User: The target is an Immunity protein 45 domain-containing protein from Hyphomicrobiales.

Target sequence: MSLIRLADWPDSMIYTGMRLRFPAILPYEDWVEFMLVVIPDQENALLVATGYKAGRIPQVLPPDAGPTGAVSCKWLMENWTKWVFPSTPPEQVWVVPAADPPSAAQ

Starting antibody Fv, with heavy (HC) and light (LC) chains each numbered sequentially: VH: QVQLVQSGAEVAKPGTSVKLSCKASGYDFTKYYIQWVKQRPGQGLEWIGTISPKTGLAGYAQKFQGKATLTADKSSKTVYMHLSSLASEDSAVYYCARLEENDEEGEDYWGQGTSVTVSS VL: DIVMTQSHLSMSTSLGDPVSITCKASQDIYNDLAWYQQKPGQSPRRLIYSASNRSIGVPDRFTGSGAGTDFTFTISSVQAEDLAVYYCQQFLTLPFTFGGGTKLEIK

Predicted structure:
């Protein structure tokens, strides 16, 4: 149940399907999750995973953020306010693991 | 009825600061966001920043980082914009406007604008 | 930052004629776009939100269309009170940038 902050994430990377959860303002709700996805031409992007704007892609990340399917935590910490969301310091960002494969109800 | 009433015109010397206000009434102050917009004489609209009165979080255009600071006071239902280190390019009309989280209501409310004149 | 471009600084039209004003975004902004009218000496007024929805009280001669990067604001039959500058603003992500404005002049 306990989430780990981006600043304390033990891996050097986050991967597709993982989400970044942070306190927000418009165009989002009080909290928002962005999911790491890969879009055409093998580019990394952040997709809104929650709320009224879910499914939209506000940001396509540059190649120096990481290889296709993975983004450097260091890059995210250093570039958060310019590339991701300016109202939230990166120290307030949590990493949400990718969902497990679904199984039948118990 | 919803109203946004802004503070009166300001005349200031270069290098000083000014604090503008935008007082909200007629709605739940913490349910909506407030954006601030700059307009120099004869020029277009320029987005400065947006604040959540509920949480106090604010986001700014890069040009206004360090120039503008948005705060909100829930008890007086007022948003403030502090402009620092005033220069001639800060001479403008400044508007506040209410923003909806999801636009379901289709309503639009703007303050009347506050003129700031920076002169020596 | 998302750049919003209104390619015409001004447009001139006759009463009763249609007019269309365009706005282009530097990236896909879906339908996260609003259109504003600002008459001389007045605060801006939002006419259109979410690219095509009229705000409350806006006459139906004002319409918006488009999605993605190319947006059009249309007045079907221009009236004298439509003398104003028209702006687009995107709401996909911060900063919520405006277009440069298009001044409508009426002959």
């Amino acid at each position: 149940m306990s989430l780990i902050r981006l600043a304390d994430w033990p891996d050097s990377m986050i991967y597709t399907g993982m989400r970044l959860r942070f306190p927000a303002i418009l165009p989002y709700e009080d909290w928002v999750e962005f999911m790491l996805v890969v879009i055409p031409d093998q580019e990394n992007a952040l997709l809104v995973a929650t709320g009224y704007k879910a499914g939209r892609i506000p940001q396509v990340l540059p190649p120096d953020a990481g290889p296709t399917g993975a983004v450097s935590c260091k890059w995210l910490m250093e570039n958060w306010t310019k590339w991701v969301f300016p109202s939230t310091p990166p120290e307030q960002v949590w990493v949400v693991p990718a969902a497990d494969p679904p199984s039948a109800a118990q | 009825q919803v109203q946004l009433v802004q503070s009166g015109a300001e005349v200031a010397k270069p290098g000083t600061s000014v604090k503008l206000s935008c007082k909200a009434s007629g709605y739940d102050f913490t349910k909506y966001y407030i954006q601030w917009v700059k307009q120099r004489p004869g020029q277009g609209l320029e987005w400065i920043g947006t604040i959540s009165p509920k949480t106090g979080l604010a986001g700014y255009a890069q040009k206004f980082q360090g120039k503008a600071t948005l705060t909100a006071d829930k008890s007086s239902k007022t948003v403030y914009m502090h402009l620092s280190s005033l220069a001639s390019e800060d001479s403008a009309v400044y508007y506040c406007a209410r923003l909806e989280e999801n636009d379901e209501e289709g309503e639009d409310y703007w303050g009347q604008g506050t003129s700031v004149t920076v002169s020596s | 930052d998302i750049v919003m471009t209104q390619s015409h600084l001004s447009m001139s039209t006759s009463l009763g004629d249609p007019v269309s004003i365009t706005c282009k975004a530097s990236q896909d902004i879906y339908n996260d776009l609003a259109w504003y009218q600002q008459k001389p000496g007045q605060s801006p007024r939002r006419l259109i939100y979410s690219a095509s929805n009229r705000s409350i009280g806006v006459p139906d001669r004002f319409t918006g269309s488009g999605a993605g990067t190319d947006f059009t604001f249309t007045i079907s039959s221009v009236q004298a009170e439509d003398l104003a500058v028209y702006y687009c603003q995107q709401f996909l992500t911060l900063p919520f940038t405006f277009g440069g404005g298009t001044k409508l002049e009426i002959k």

Expert: The structures and binding changes discussed here are computed predictions, not measurements.

User: Describe how the HC Glu100Ala mutant binds compared with the starting design.

Expert: It is predicted to bind about as well. Glu100, in CDR-H3, only grazes target Leu26, and alanine makes no lasting contact. HC Thr50 and Leu57 lose some packing, but the glutamate itself appears to contribute little. The starting design remains the baseline.

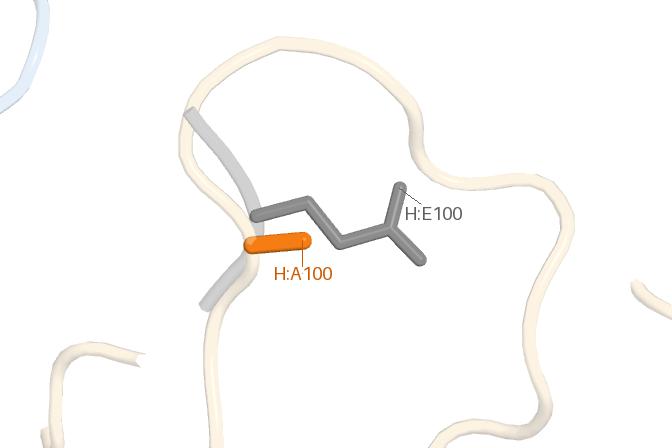
HC Glu100Ala, with the old side chain in gray and the new in orange; target residues, blue in other close-ups, are too distant to appear. Only one of the repeated predictions is pictured each time, with dashes for its possible hydrogen bonds; the text follows the consensus of the predictions, so the two can differ.

User: True or false: HC Tyr33Trp would cost the binder some of its binding.

Expert: True, predicted binding drops. Both rings pack against target Ile25 and Leu26 from CDR-H1, so the larger one reaches nothing new. Meanwhile, HC Thr50 loses target Ile25 and HC Leu57 loses target Pro23. Those losses also occur with Glu100Ala at no cost, so the contacts leave this drop unexplained. Tyr33 stays.

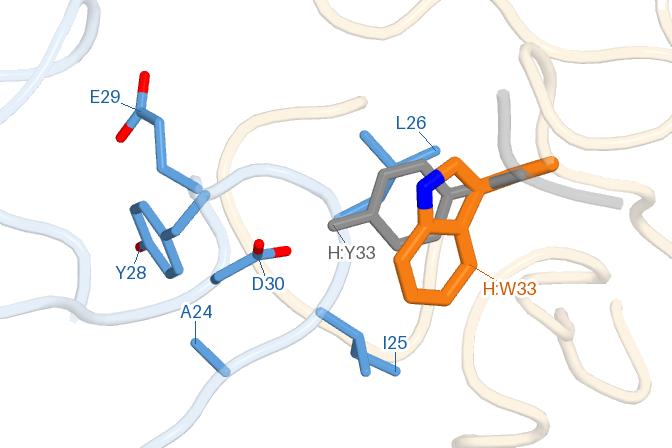
HC Tyr33Trp beside target Ala24, Ile25 and Leu26.

User: Is the LC Tyr30Leu mutant going to bind worse?

Expert: Yes, it is predicted to be far worse. Tyr30, in CDR-L1, lies against target Arg56 and hydrogen bonds to the backbone of target Ile57. Leucine has neither the flat ring nor the hydroxyl. The mutant has no reliably modelled binding position, so its contacts are unknown, but the tyrosine may help anchor the complex. It stays.

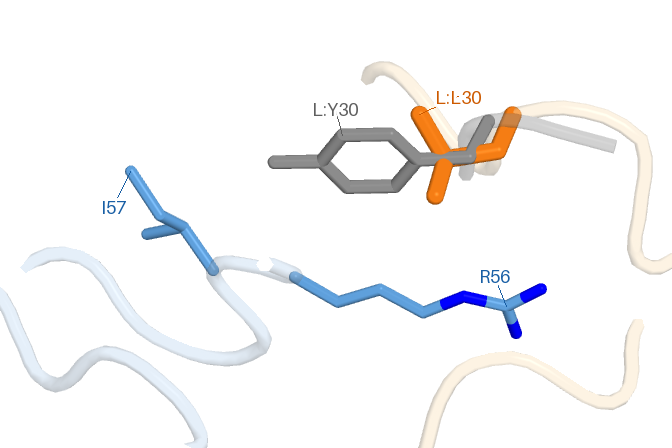
LC Tyr30Leu with target Arg56 and Ile57.

User: How does HC Leu57Met compare with the baseline?

Expert: It is predicted to bind more tightly. Leu57, in CDR-H2, rests on target Pro23, Ala24 and Ile25. Methionine keeps all of these and also reaches target Ser87, although HC Thr50 slips off target Ile25. A longer, flexible side chain probably spans this largely nonpolar patch better. This mutant becomes the baseline.

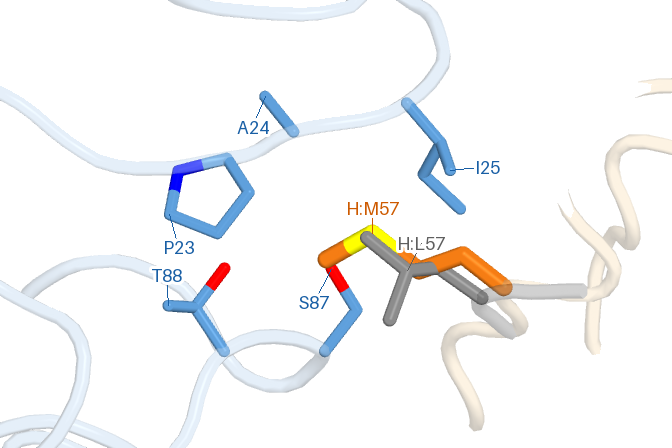
HC Leu57Met among target Pro23, Ala24, Ile25 and Ser87.

User: True or false: LC Thr93Ile would weaken binding.

Expert: False, predicted binding holds about level. Threonine and isoleucine both pack on target Pro58 from CDR-L3. Each branches close to the backbone, and the extra hydrophobic bulk finds no new partner. The baseline keeps Thr93.

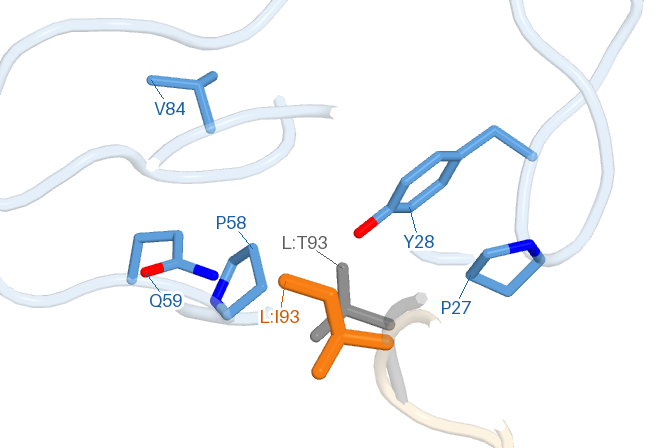
LC Thr93Ile near target Tyr28, Pro58 and Gln59.

User: Will LC Tyr30Asp together with LC Phe96Tyr bind worse?

Expert: Yes, far worse in the prediction. Asp30 still touches target Arg56 and forms a salt bridge with it, but gives up the hydrogen bond to the target's Ile57 backbone. LC Gln27 picks up a bond to that backbone, while LC Asn31 loses its bond to Arg56. In CDR-L3, Phe96 packs on target Leu26 and Pro27, whereas tyrosine keeps only Pro27.

Either mutation could contribute, though the Tyr30Leu result makes the missing Tyr30 a likely cause. Neither is kept.

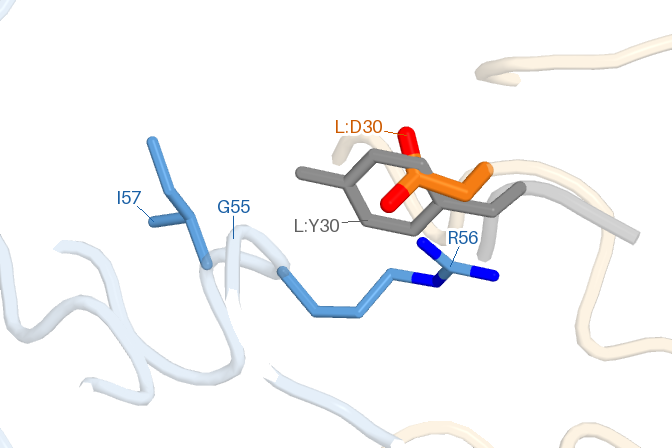
LC Tyr30Asp with target Gly55, Arg56 and Ile57.

User: Describe the binding of the mutant combining HC Glu101Leu and LC Asn31Asp.

Expert: It is expected to bind more tightly than the baseline. Glu101, in CDR-H3, packs on target Leu26 but puts a negative charge near target Glu29. Leucine removes that repulsion and packs on target Leu26, Tyr28, Glu29 and Tyr52. In CDR-L1, Asp31 turns the asparagine's hydrogen bond with target Arg56 into a salt bridge.

Nearby, HC Ser52 gains contact with target Ile25 as LC Leu94 loses it, and hydrogen bonding shifts in CDR-L3. Both mutations plausibly improve the charge match, but their shares cannot be separated. Both enter the baseline.

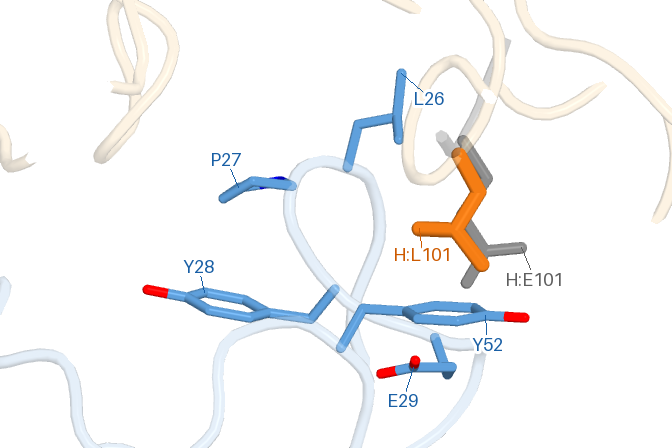
HC Glu101Leu among target Leu26, Tyr28, Glu29 and Tyr52.

User: True or false: HC Leu101Tyr would give up some binding.

Expert: True, the prediction is weaker. Tyrosine hydrogen bonds to target Glu29 and still packs on it and on target Tyr52, but loses the leucine's contacts with target Leu26 and Tyr28. Compact nonpolar packing seems to be worth more here than the added polar bond. Leu101 stays.

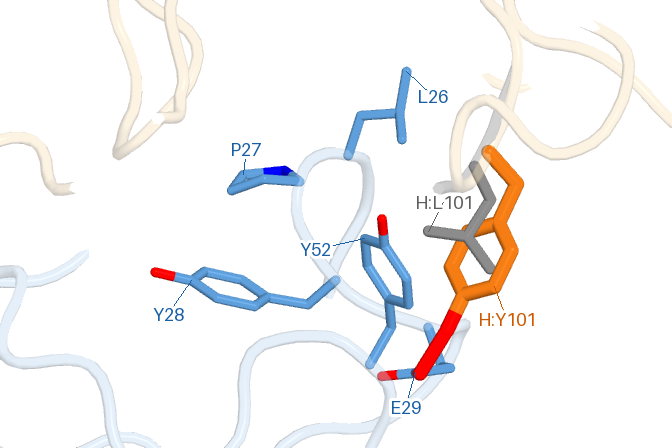
HC Leu101Tyr with target Leu26, Tyr28, Glu29 and Tyr52.

User: Is HC Gly59Ser going to bind worse?

Expert: No, about equally in the prediction. Gly59, in CDR-H2, only brushes target Ile25 and Ser87. Serine adds a hydrogen bond to Ser87, but HC Met57 loses target Thr88, LC Leu94 loses target Pro86, and LC Thr93 loses a bond to target Gln59. The gain and losses may cancel. The baseline is unchanged.

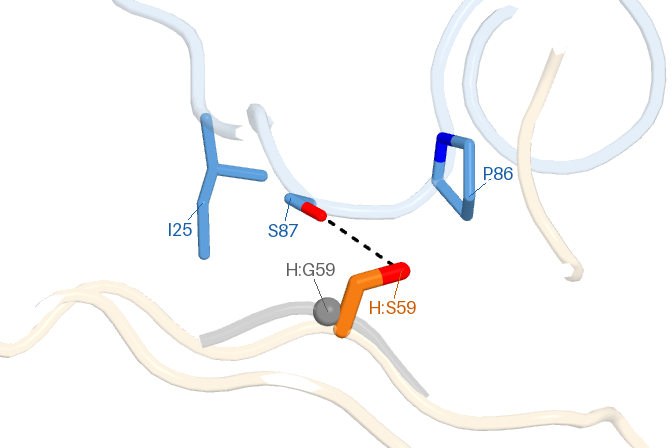
HC Gly59Ser near target Ile25, Pro86 and Ser87.

User: How does a mutant with LC Tyr30Ser and LC Asp31Ser compare?

Expert: It is predicted to bind far more weakly. Ser30 still touches target Arg56 but lacks the tyrosine's bond to the target's Ile57 backbone. Ser31 gives up the salt bridge to Arg56 and makes no stable contact. New contacts from HC Asn102 to target Tyr52 and LC Asp32 to target Lys53 do not compensate.

The blame cannot be divided, although every mutant lacking Tyr30 fares very poorly. Both mutations are dropped.

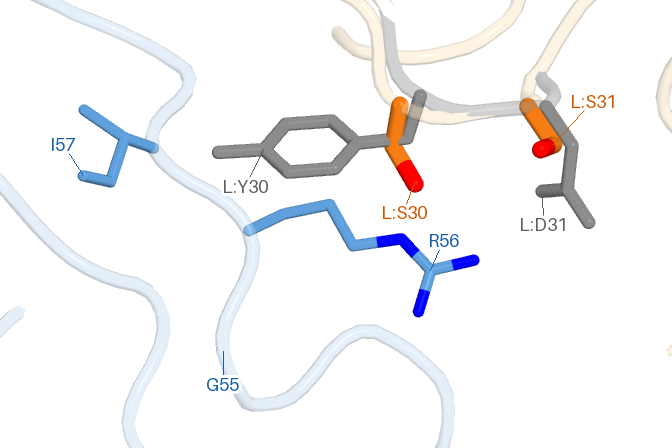
LC Tyr30Ser and Asp31Ser beside target Gly55, Arg56 and Ile57.

User: True or false: HC Asn102Phe would cost some binding.

Expert: True, modelled binding falls. Asn102, in CDR-H3, packs only on target Tyr52, while phenylalanine also reaches target Leu26, Tyr28 and Glu29. However, HC Leu101 already covers that surface and now loses Tyr28, and HC Met57 loses target Thr88. The ring may be competing with its neighbor, so its wider reach brings no benefit. Asn102 stays.

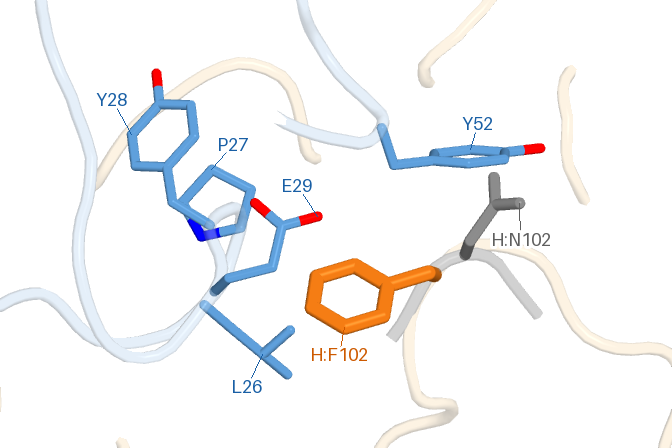
HC Asn102Phe against target Leu26, Tyr28, Glu29 and Tyr52.

User: Would HC Asn102Arg bind worse than the baseline?

Expert: No, it is expected to bind about the same. Like asparagine, arginine packs only on target Tyr52, and its charge finds no salt bridge. A long side chain seems tolerable here if it leaves the patch under HC Leu101 alone. The baseline still keeps Asn102.

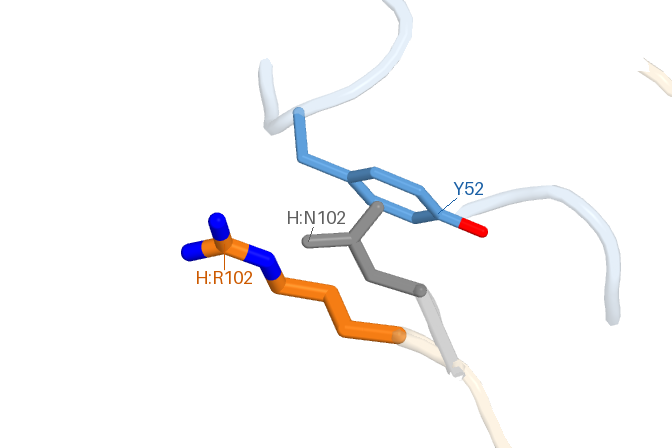
HC Asn102Arg beside target Tyr52.

User: Describe how LC Phe96Leu binds relative to the baseline.

Expert: It is predicted to bind more tightly. Phenylalanine packs on target Leu26 and Pro27, and the smaller leucine makes only glancing contact with them. Other residues gain contacts: LC Phe91 with target Leu26, HC Leu101 with target Pro27, and HC Thr50 with target Ile25, in place of HC Ser52. The HC Met57 contact with target Thr88 and the LC Thr93 bond to target Gln59 disappear.

Removing the ring may let this target loop settle better between the chains. That would also fit the poor result with the bulkier Tyr96, though Tyr30Asp clouds that comparison. Leu96 joins the baseline.

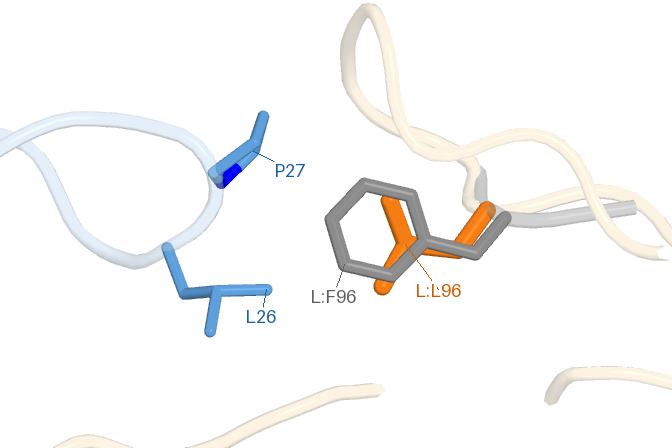
LC Phe96Leu with target Leu26 and Pro27.

User: True or false: LC Leu92Val would reduce binding.

Expert: True, predicted binding is weaker. Both residues hydrogen bond to target Tyr28 through their own backbone in CDR-L3, but only leucine packs on target Arg56 and Pro58. Valine is probably too short to reach them. LC Phe91 also loses target Leu26, and LC Thr93 loses packing on Tyr28. Leu92 stays.

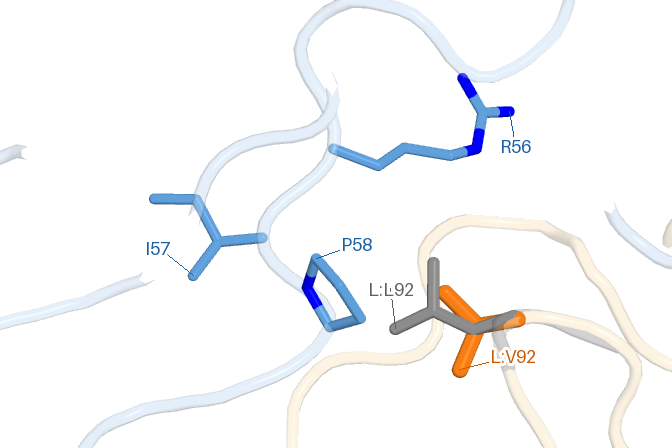
LC Leu92Val near target Arg56, Ile57 and Pro58.

User: Is HC Glu104Gly going to bind worse?

Expert: Yes, the prediction is worse. Glu104, in CDR-H3, hydrogen bonds to target Tyr52, and glycine makes no lasting contact. The lost bond is a likely cause, and glycine may also loosen the loop. Glu104 stays.

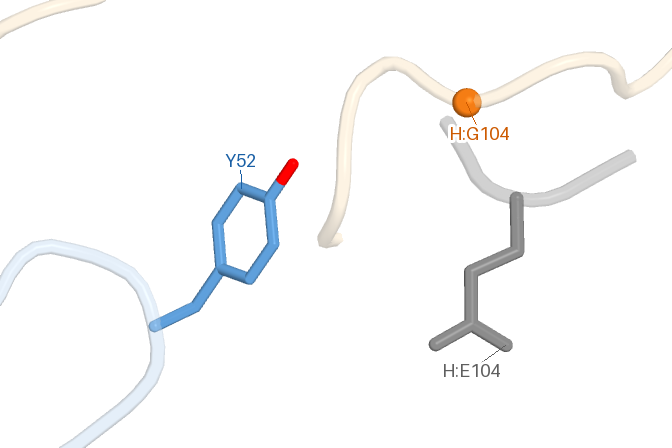
HC Glu104Gly beside target Tyr52.

User: Which design is best overall?

Expert: The last baseline, carrying HC Leu57Met, HC Glu101Leu, LC Asn31Asp and LC Phe96Leu. It is predicted to bind far better than the start, and its interface is modelled with confidence.

Final sequences: VH: QVQLVQSGAEVAKPGTSVKLSCKASGYDFTKYYIQWVKQRPGQGLEWIGTISPKTGMAGYAQKFQGKATLTADKSSKTVYMHLSSLASEDSAVYYCARLELNDEEGEDYWGQGTSVTVSS VL: DIVMTQSHLSMSTSLGDPVSITCKASQDIYDDLAWYQQKPGQSPRRLIYSASNRSIGVPDRFTGSGAGTDFTFTISSVQAEDLAVYYCQQFLTLPLTFGGGTKLEIK

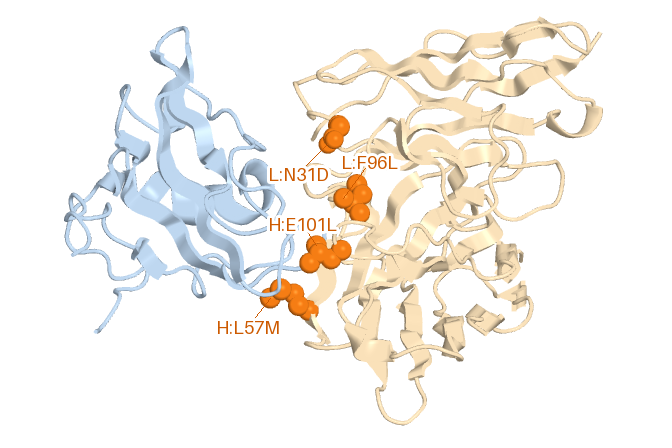
The final complex, with the target in pale blue, the binder in pale orange and the mutated side chains as orange spheres.

User: What does this target want from a binder?

Expert: Around target Arg56 to Pro58, the predictions favor tyrosine at LC 30, for packing and a backbone hydrogen bond, and leucine at LC 92, for its reach. Acidic LC Asp31 and Asp32 pair with target Arg56, and Asp32 also with target Lys53, although Asp31 is never assessed alone.

Along target Pro23 to Glu29, they favor nonpolar side chains of the right shape: methionine at HC 57, leucine at HC 101 and LC 96, and tyrosine over tryptophan at HC 33. Among the polar contacts, HC Glu104 bonds to target Tyr52, and the untested HC Lys54 pairs with target Asp30. HC 59, HC 100 and LC 93 tolerate the substitutions tried, and HC 102 accepts arginine.

The predictions argue against replacing LC Tyr30, shortening LC Leu92, removing HC Glu104, or putting aromatic rings at HC 101, HC 102 or LC 96. A negative charge next to target Glu29 is probably also best avoided. An added contact seems to help most when the neighboring residues can keep their own.